The starting design was a nanobody, a single antibody domain, modelled against a formamidopyrimidine-DNA glycosylase catalytic domain-containing protein from Actinomycetes. It sat across a helix and the neighboring strands, using all three binding loops (CDRs) and part of its framework. Every structure here was predicted, and every verdict on binding was computed from those structures rather than measured.

Target sequence: MAELQSTREILSILERTVGESIQQVQILGINSLKSVSPSPQDLAGSTITNVTASARVVRIDLDRFFATIDLQRTGRLIWRETAEPAQIGHSSLPTVRVLLGSGSAVDFAEPAKTKRISVVLGVS

Starting nanobody sequence: QVQLVESGGGLVQAEGSLRLSCLVSGDGFSSNSMGWYRQAPGKQREFVARILADGTTNYADSVRGRFTISKDNSKKTLYLQMGSLQPEDTAVYYCRLFTLEDYWGQGTQVTVSS

Predicted structure:
């Protein structure tokens, strides 16, 4: 069994995002988004001000919004220094991509076709 | 066990400068990212600057170009050099060590008079 990312490793990736603006939040897993409002589009232009991680759950705080992302059993974070466009139909698509104004991204990926990562967006 | 102690705050005139220090006791200084946050009365705590373990920095837009975050691993001390200070920079400034336990200092007051 491949070793899971530790919570410390997860946090170290998220720390890179602090101070960055969100260009786009892409939720590519069909059932991944568990909240209704705000929409992922509403987060564009917000600055990431704080990140935390506890066990397998991460929280990203923005100016007026937050995102809580549960990695479940097999989700992992991948830092993309220069994000290539996500293409529908590719087997390597992330479940969630947080694209930053710098052109970098954080991908939330899982190996199975059935995506279990869950996302809750809210107003702070 | 980690403790963070800020110092260097005070009263300064507009356009002045201050340097804040954050002394870290315990493990984790060189291997974790650190940051500065501030809270003005009646406002939420806001991000000021952060430095990654590898030394890469980032800043809030409101302070970019005026403030510099740095660290001295041998002294286990995080710094915030604040220049061109304005009254809106008046706040309690907190240092933070990015760990799973989310360590914060007690804060140091910066007051900028016009």
């Amino acid at each position: 069994m491949a070793e899971l990312q530790s919570t410390r490793e997860i946090l170290s990736i998220l720390e890179r995002t602090v101070g960055e603006s969100i260009q786009q939040v892409q939720i590519l897993g069909i059932n991944s988004l568990k909240s209704v409002s705000p929409s992922p589009q509403d987060l564009a232009g917000s600055t990431i001000t704080n990140v935390t991680a506890s066990a397998r759950v991460v929280r990203i705080d923005l100016d007026r919004f937050f995102a809580t992302i549960d990695l479940q059993r097999t989700g992992r974070l991948i830092w993309r220094e220069t994000a290539e466009p996500a293409q529908i139909g590719h087997s390597s698509l992330p479940t969630v991509r947080v694209l930053l104004g710098s052109g970098s991204a954080v991908d939330f990926a899982e190996p199975a076709k059935t995506k279990r990562i869950s996302v809750v967006l809210g107003v702070s | 066990q980690v403790q963070l102690v800020e110092s260097g705050g005070g009263l300064v005139q507009a356009e002045g400068s201050l340097r804040l220090s954050c002394l870290v006791s315990g493990d984790g200084f060189s291997s974790n990212s650190m940051g500065w946050y501030r809270q003005a009365p009646g406002k939420q705590r806001e991000f000021v600057a952060r430095i990654l373990a590898d030394g890469t920095t980032n800043y809030a837009d409101s302070v970019r170009g005026r403030f510099t975050i740095s660290k001295d691993n041998s002294k286990k001390t995080l710094y915030l050099q604040m220049g061109s200070l304005q009254p809106e920079d008046t706040a309690v400034y907190y240092c933070r060590l990015f760990t799973l336990e989310d360590y914060w200092g007690q804060g140091t007051q910066v007051t900028v008079s016009s």

Numbering runs sequentially along each chain, without an antibody numbering scheme. On the target's helix, Glu15 took a hydrogen bond from the binder's Ser33 and lay against its Leu52 and Phe98, while Thr7 met the binder's Leu100. The binder's Arg50 and Asn58 hydrogen-bonded to the target backbone where that helix runs into a loop and strand. Framework Phe47 covered target Val18, Gly19 and Thr49, and the binder's Tyr37 and Arg96 made hydrogen bonds along target Thr49 to Val51.

Each trial made one or more replacements in the binder, starting from the best design so far, called the template, and was compared with it.

Trial 1 changed Asn58 to Ile in CDR2, and predicted binding was far weaker. The asparagine had rested on target Gly19 and hydrogen-bonded to the backbone of Val18 and Gly19. Isoleucine is nonpolar and branches close to its own backbone, so it may have been awkward in such a close approach. The variant had no reliable placement on the target.

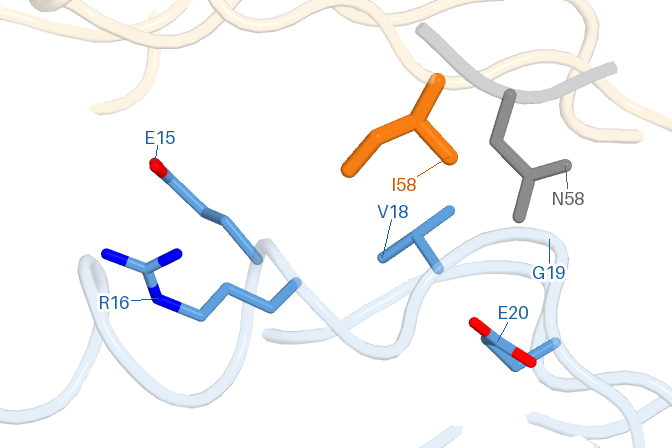
Asn58 to Ile near target Val18, Gly19 and Glu20, with the old side chain gray, the new one orange and target residues blue. These views use one predicted model apiece and draw its polar contacts as dashes; the text counts only contacts that most of the models share.

Trial 2, Leu100 to Gln in CDR3, ranked lower. Leucine had leaned against target Thr7, and with glutamine the binding arrangement became uncertain. A polar amide is probably a poorer partner for this part of the helix than a hydrocarbon side chain.

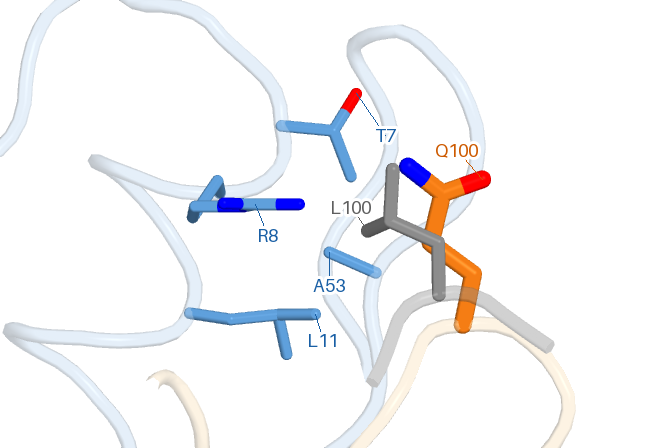
Leu100 to Gln beside target Thr7, Arg8 and Leu11.

Trial 3 combined Arg50 to Pro, Leu52 to Thr, Arg96 to Val and Phe98 to Val, and the calculation strongly disfavored it. The arginines had bonded to separate stretches of target backbone, while the leucine and phenylalanine had flanked target Glu15. All the new side chains were smaller, and no convincing complex emerged, though the blame cannot be divided among them.

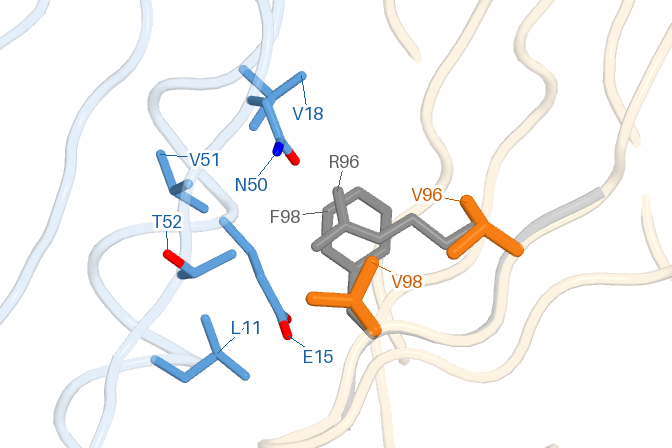
Phe98 to Val and Arg96 to Val, laid onto the template's pose near target Glu15, Asn50 and Val51.

In trial 4, Leu52 to Gln was expected to hurt binding badly. This CDR2 leucine had lain against target Glu15 and Arg16, and without it the model could not settle on a pose. Charged residues have nonpolar carbon stems, which leucine may cover better than glutamine does.

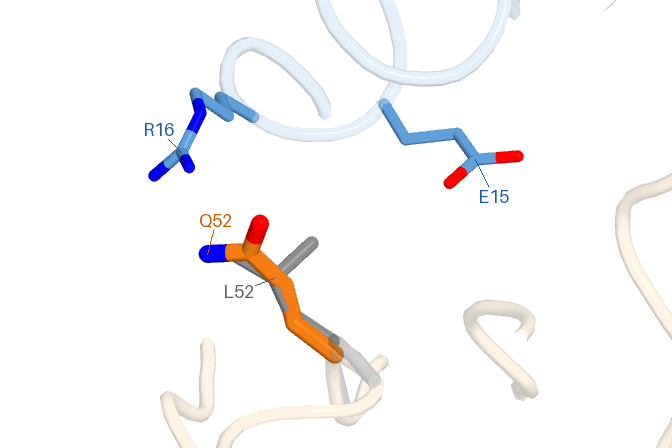
Leu52 to Gln, overlaid on the template's pose beside target Glu15 and Arg16.

Trial 5 tried Leu52 to Arg, which ranked far lower. Arginine might in principle pair with target Glu15, but it would also bring positive charge near Arg16, and the pose was again unreliable. Together with the glutamine result, this suggested a preference for a compact, nonpolar side chain here.

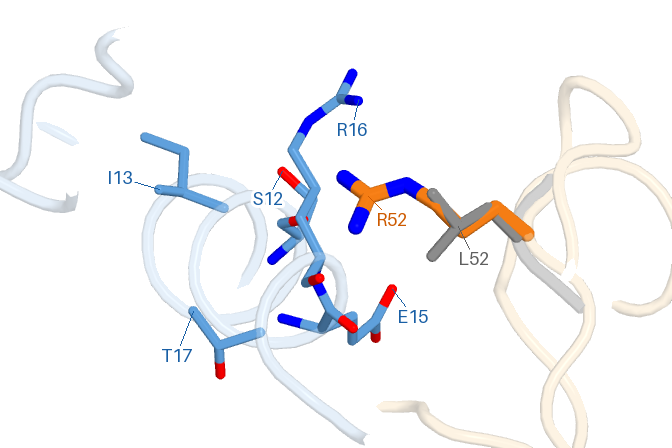
Leu52 to Arg, placed on the template's pose near target Ser12, Glu15 and Arg16.

With Asp54 to Arg in trial 6, predicted binding became much weaker. The CDR2 aspartate had only grazed target Arg16, yet the variant could not be positioned with confidence. Such a light contact explains little, although replacing a negative charge with a positive one beside an arginine could have introduced repulsion.

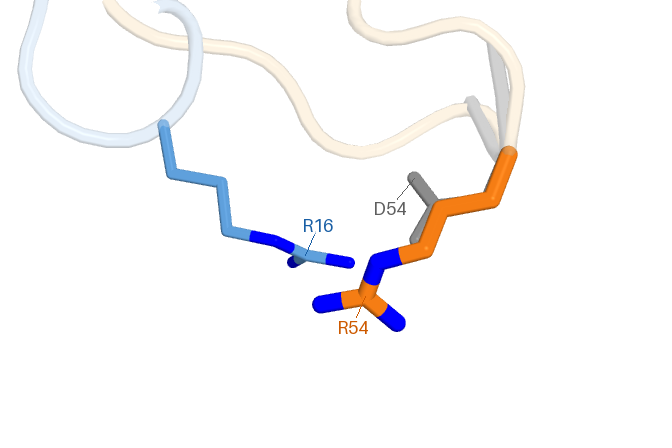
Asp54 to Arg, superimposed on the template's pose next to target Arg16.

Trial 7 took Ser33 to Asn in CDR1 and was heavily disfavored. Serine had both touched target Glu15 and hydrogen-bonded to it. Asparagine can also donate a hydrogen bond, so the lack of a dependable pose hinted that size and geometry mattered too.

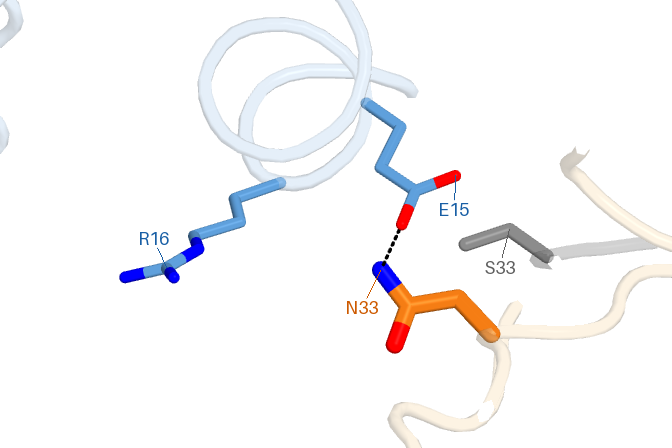
Ser33 to Asn facing target Glu15 and Arg16.

Arg50 to Tyr, in trial 8, ranked well below the template. The CDR2 arginine had lain on target Val18 and bonded to the backbone of Glu15, Arg16 and Val18. Its guanidinium group suits the carbonyl oxygens exposed at the end of a helix. A stiff ring bearing a hydroxyl probably could not reproduce that fit, and the pose was left in doubt.

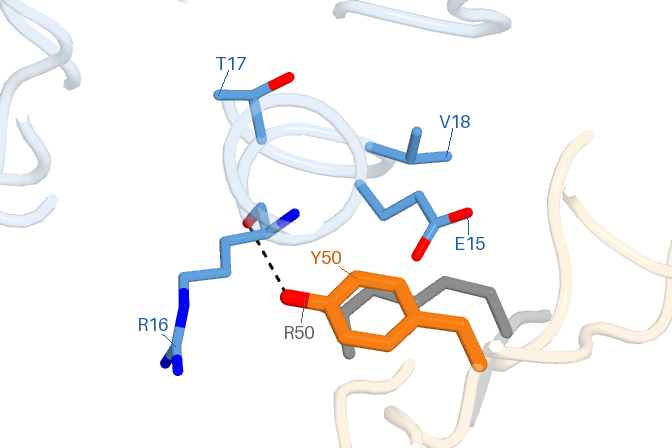
Arg50 to Tyr against the target stretch from Glu15 to Val18.

Trial 9 changed Ser33 to Lys, and the calculation went sharply against it. A positive charge near target Glu15 looks attractive, but no trustworthy complex resulted. Lysine was probably too long for a place where serine already reached the glutamate.

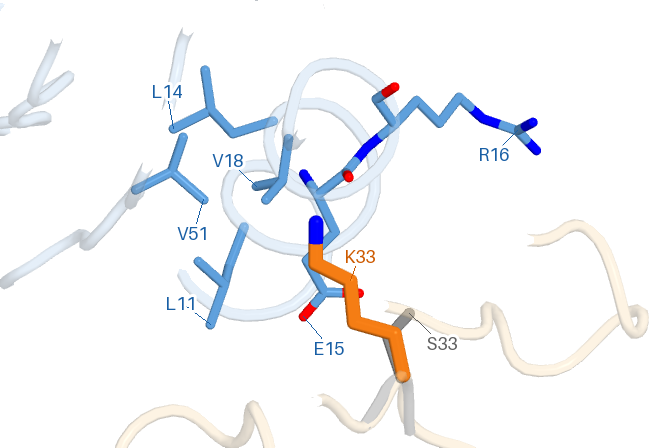
Ser33 to Lys, laid onto the template's pose near target Leu11, Glu15 and Val18.

In trial 10, Asn58 to Ala gave stronger predicted binding and became the template. Alanine gave up the hydrogen bonds to the backbone of target Val18 and Gly19 and only brushed those residues, so the contacts alone do not explain the gain. Read alongside the isoleucine result, it suggested that small size mattered more here than hydrogen bonding.

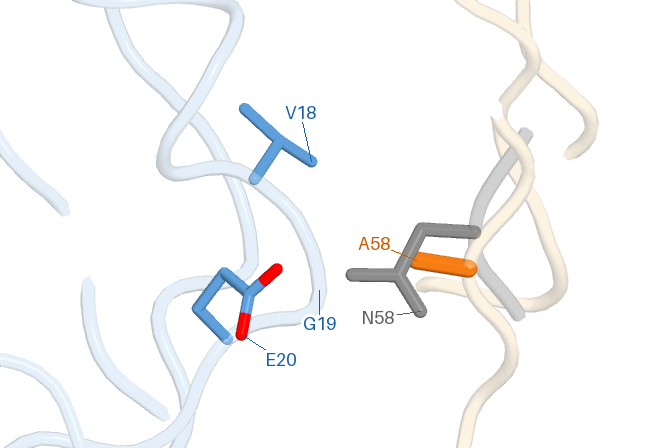
Asn58 to Ala beside target Val18, Gly19 and Glu20.

Trial 11 brought together Asn32 to Ser, Asp54 to Ala, Arg96 to Lys and Phe98 to Tyr, and it ranked much lower. In the template, Asn32 hydrogen-bonded to target Arg8, Asp54 skimmed Arg16, Arg96 bonded to Asn50 and the Val51 backbone, and Phe98 covered Glu15 and Val18. Although the replacements were fairly conservative, the variant had no well-defined position. No single one could be held responsible.

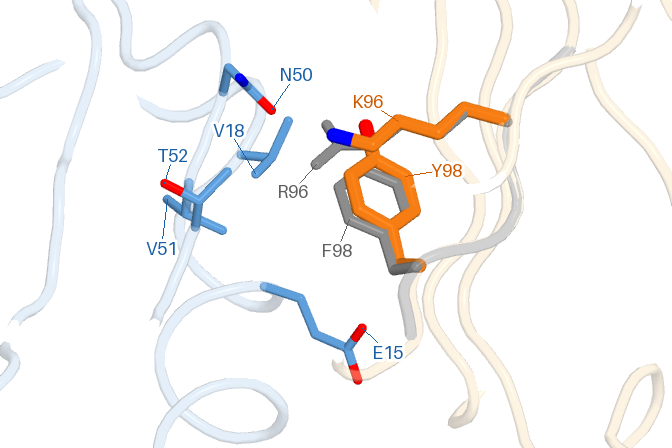
Phe98 to Tyr and Arg96 to Lys, overlaid on the template's pose near target Glu15, Val18, Asn50 and Val51.

Trial 12, Asp102 to Glu in CDR3, was favored by the calculation and carried forward. Aspartate had scarcely reached target Thr52, whereas glutamate lay against it. The extra methylene group probably let the side chain reach this strand while keeping the same charge.

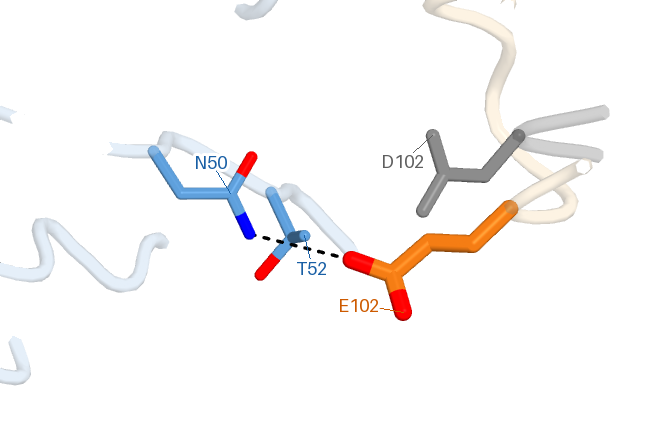
Asp102 to Glu near target Asn50 and Thr52.

Trial 13 made Asn32 to Ser on its own, and predicted binding was about the same, so the template stayed. The CDR1 asparagine's hydrogen bond to target Arg8 disappeared, and serine made no lasting contact. That bond apparently contributed little, perhaps because water could satisfy both partners equally well.

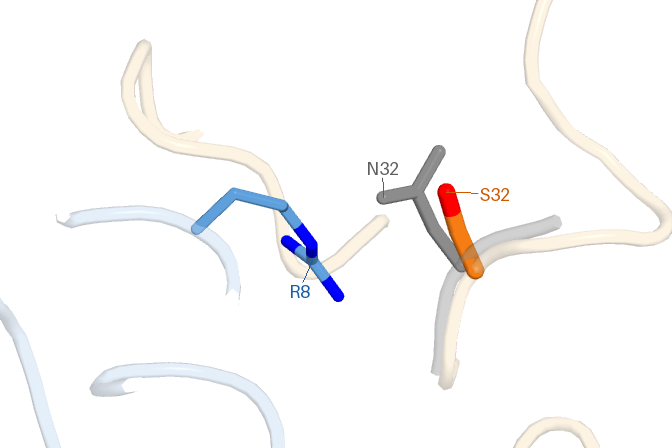
Asn32 to Ser opposite target Arg8.

In trial 14, Asn32 to Arg, Arg50 to Gly, Arg96 to Lys and Leu100 to Ile were together expected to hurt greatly. The original residues had engaged target Arg8, the backbone of Arg16 and Val18, the strand at Asn50 and Val51, and the helix at Thr7 and Leu11, respectively. The prediction gave no secure arrangement. Removing the binder's Arg50 side chain was a plausible cause, but it was not isolated.

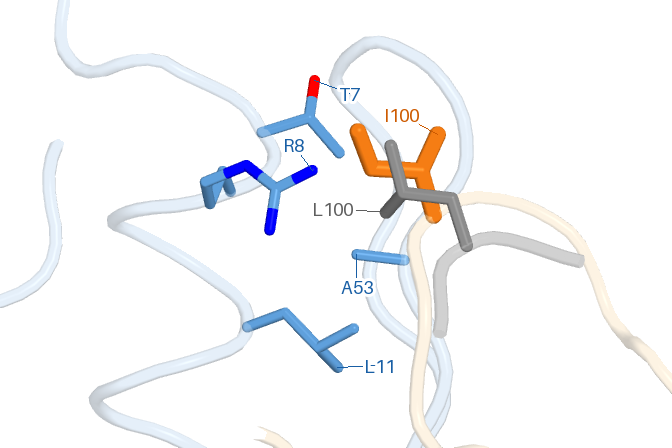
Leu100 to Ile near target Thr7, Leu11 and Ala53.

Trial 15 combined Asn32 to Glu, Ser33 to Pro, Tyr59 to Asp and Phe98 to Leu, and predicted binding fell a long way. Asn32 and Ser33 had bonded to target Arg8 and Glu15, Tyr59 had just reached Gly19, and Phe98 had rested on Glu15 and Val18. With the pose uncertain, the added negative charges could not be separated from the changes around target Glu15.

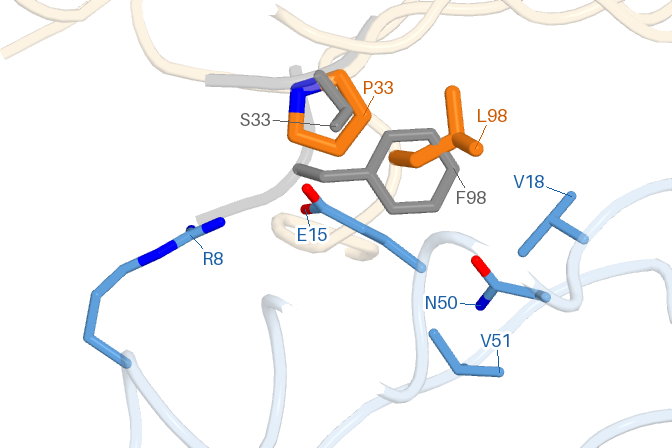
Phe98 to Leu and Ser33 to Pro around target Glu15 and Val18.

Trial 16 introduced Asn32 to Ser, Met34 to Leu, Tyr59 to His and Thr99 to Ser. It ranked higher, and the whole set entered the template. Ser32 only grazed target Arg8, residue 34 had no steady contact before or after, and His59 lost tyrosine's faint touch on Gly19. Ser99 still brushed target Leu11 but no longer Arg8. Elsewhere, the binder's Arg50 gained a salt bridge with target Glu20. These peripheral changes may have helped by subtly adjusting the fit, though none can be credited alone.

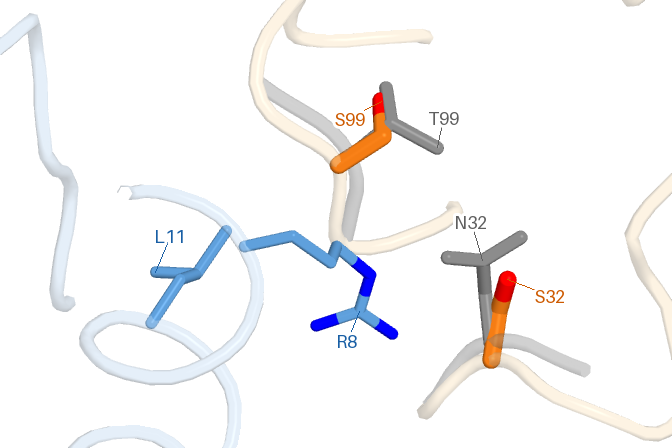
Thr99 to Ser and Asn32 to Ser beside target Arg8 and Leu11.

Ser33 to Pro, alone in trial 17, was strongly disfavored. Proline still lay against target Glu15 but could not hydrogen-bond to it, and the binder's Leu52 also lost its packing on that glutamate. With the asparagine and lysine results, this pointed to a need for both small size and a hydrogen-bond donor.

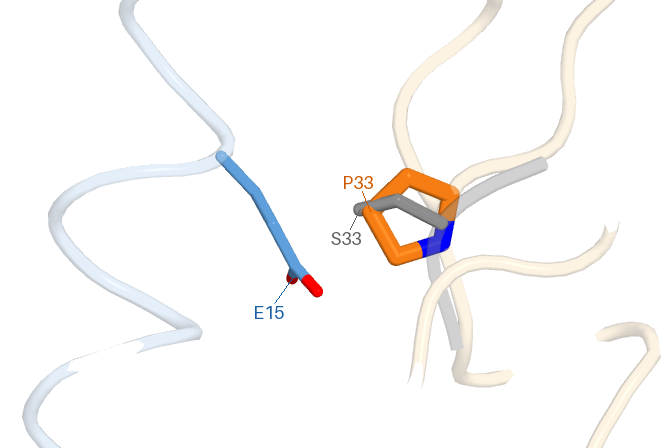
Ser33 to Pro next to target Glu15.

Trial 18 made Arg50 to Leu, Ser99 to Val, Leu100 to Ala and Glu102 to Ser, and ranked far below the template. Leucine could supply neither the arginine's backbone bonds nor its salt bridge to target Glu20. Ser99 had barely met the target, but Leu100 had covered Thr7 and Leu11, and Glu102 had reached Thr52. Several supports were probably lost at once, and no credible pose remained.

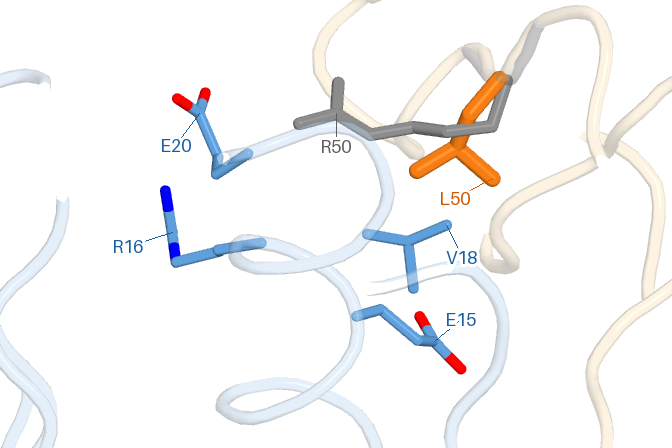
Arg50 to Leu, placed on the template's pose near target Arg16, Val18 and Glu20.

In trial 19, Arg50 to Lys made predicted binding much weaker. Lysine bonded to the backbone of target Glu15, Arg16 and Val18, but lost the packing on Val18 and the salt bridge with Glu20. The binder's Ser33, Phe98 and Leu100 also lost packing on target Glu15, Val18 and Leu11, respectively. Positive charge alone was evidently insufficient, and arginine's broad, flat end probably helped seat the surrounding interface.

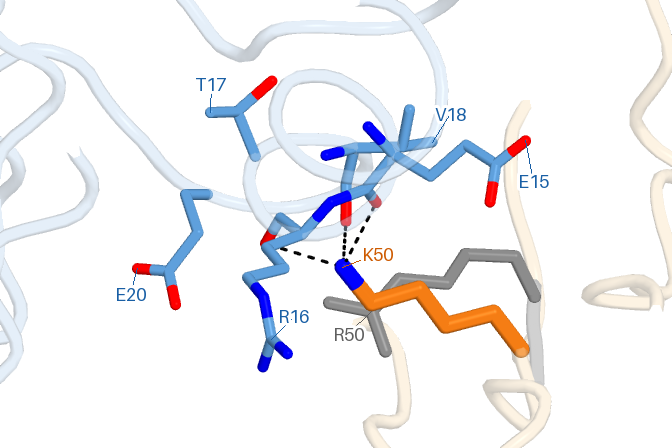
Arg50 to Lys among target Glu15, Arg16, Val18 and Glu20.

The best design overall came from trial 16. It carried Asn32 to Ser, Met34 to Leu, Asn58 to Ala, Tyr59 to His, Thr99 to Ser and Asp102 to Glu. It ranked far higher than the starting design, and its interface was predicted with confidence.

Final nanobody sequence: QVQLVESGGGLVQAEGSLRLSCLVSGDGFSSSSLGWYRQAPGKQREFVARILADGTTAHADSVRGRFTISKDNSKKTLYLQMGSLQPEDTAVYYCRLFSLEEYWGQGTQVTVSS

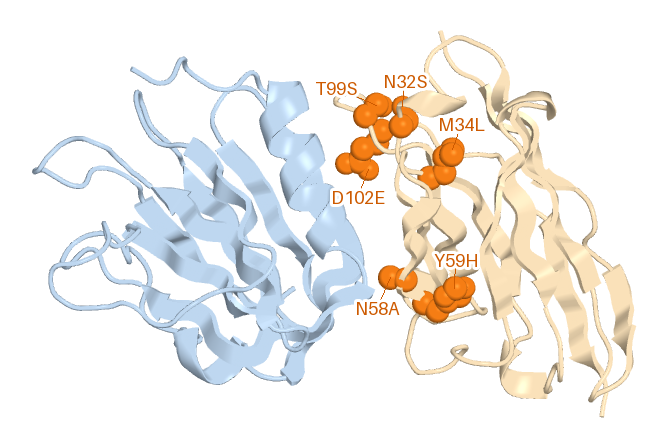
The whole final complex, with the target pale blue, the binder pale orange and side chains that differ from the start as orange spheres.

For this target, the predictions favor a close fit around the end of its helix. Binder position 50 is best served by arginine, which bonds to the backbone of target Arg16 and Val18 and pairs with Glu20. Position 33 favors a small donor, serine, directed at target Glu15. Leucine is preferred at position 52, over target Glu15 and Arg16, and at position 100, over Thr7 and Leu11. Alanine suits position 58 against target Gly19, and glutamate gives position 102 the reach to meet Thr52.

The binder's Tyr37, Phe47, Arg96 and Phe98 also carry the modelled interface, with less evidence about what each requires: the framework pair was never varied, and the others changed only in combinations. The predictions argue against long side chains or proline at binder position 33, lysine or tyrosine at 50, polar replacements at 52 and 100, arginine at 54 and branched bulk at 58.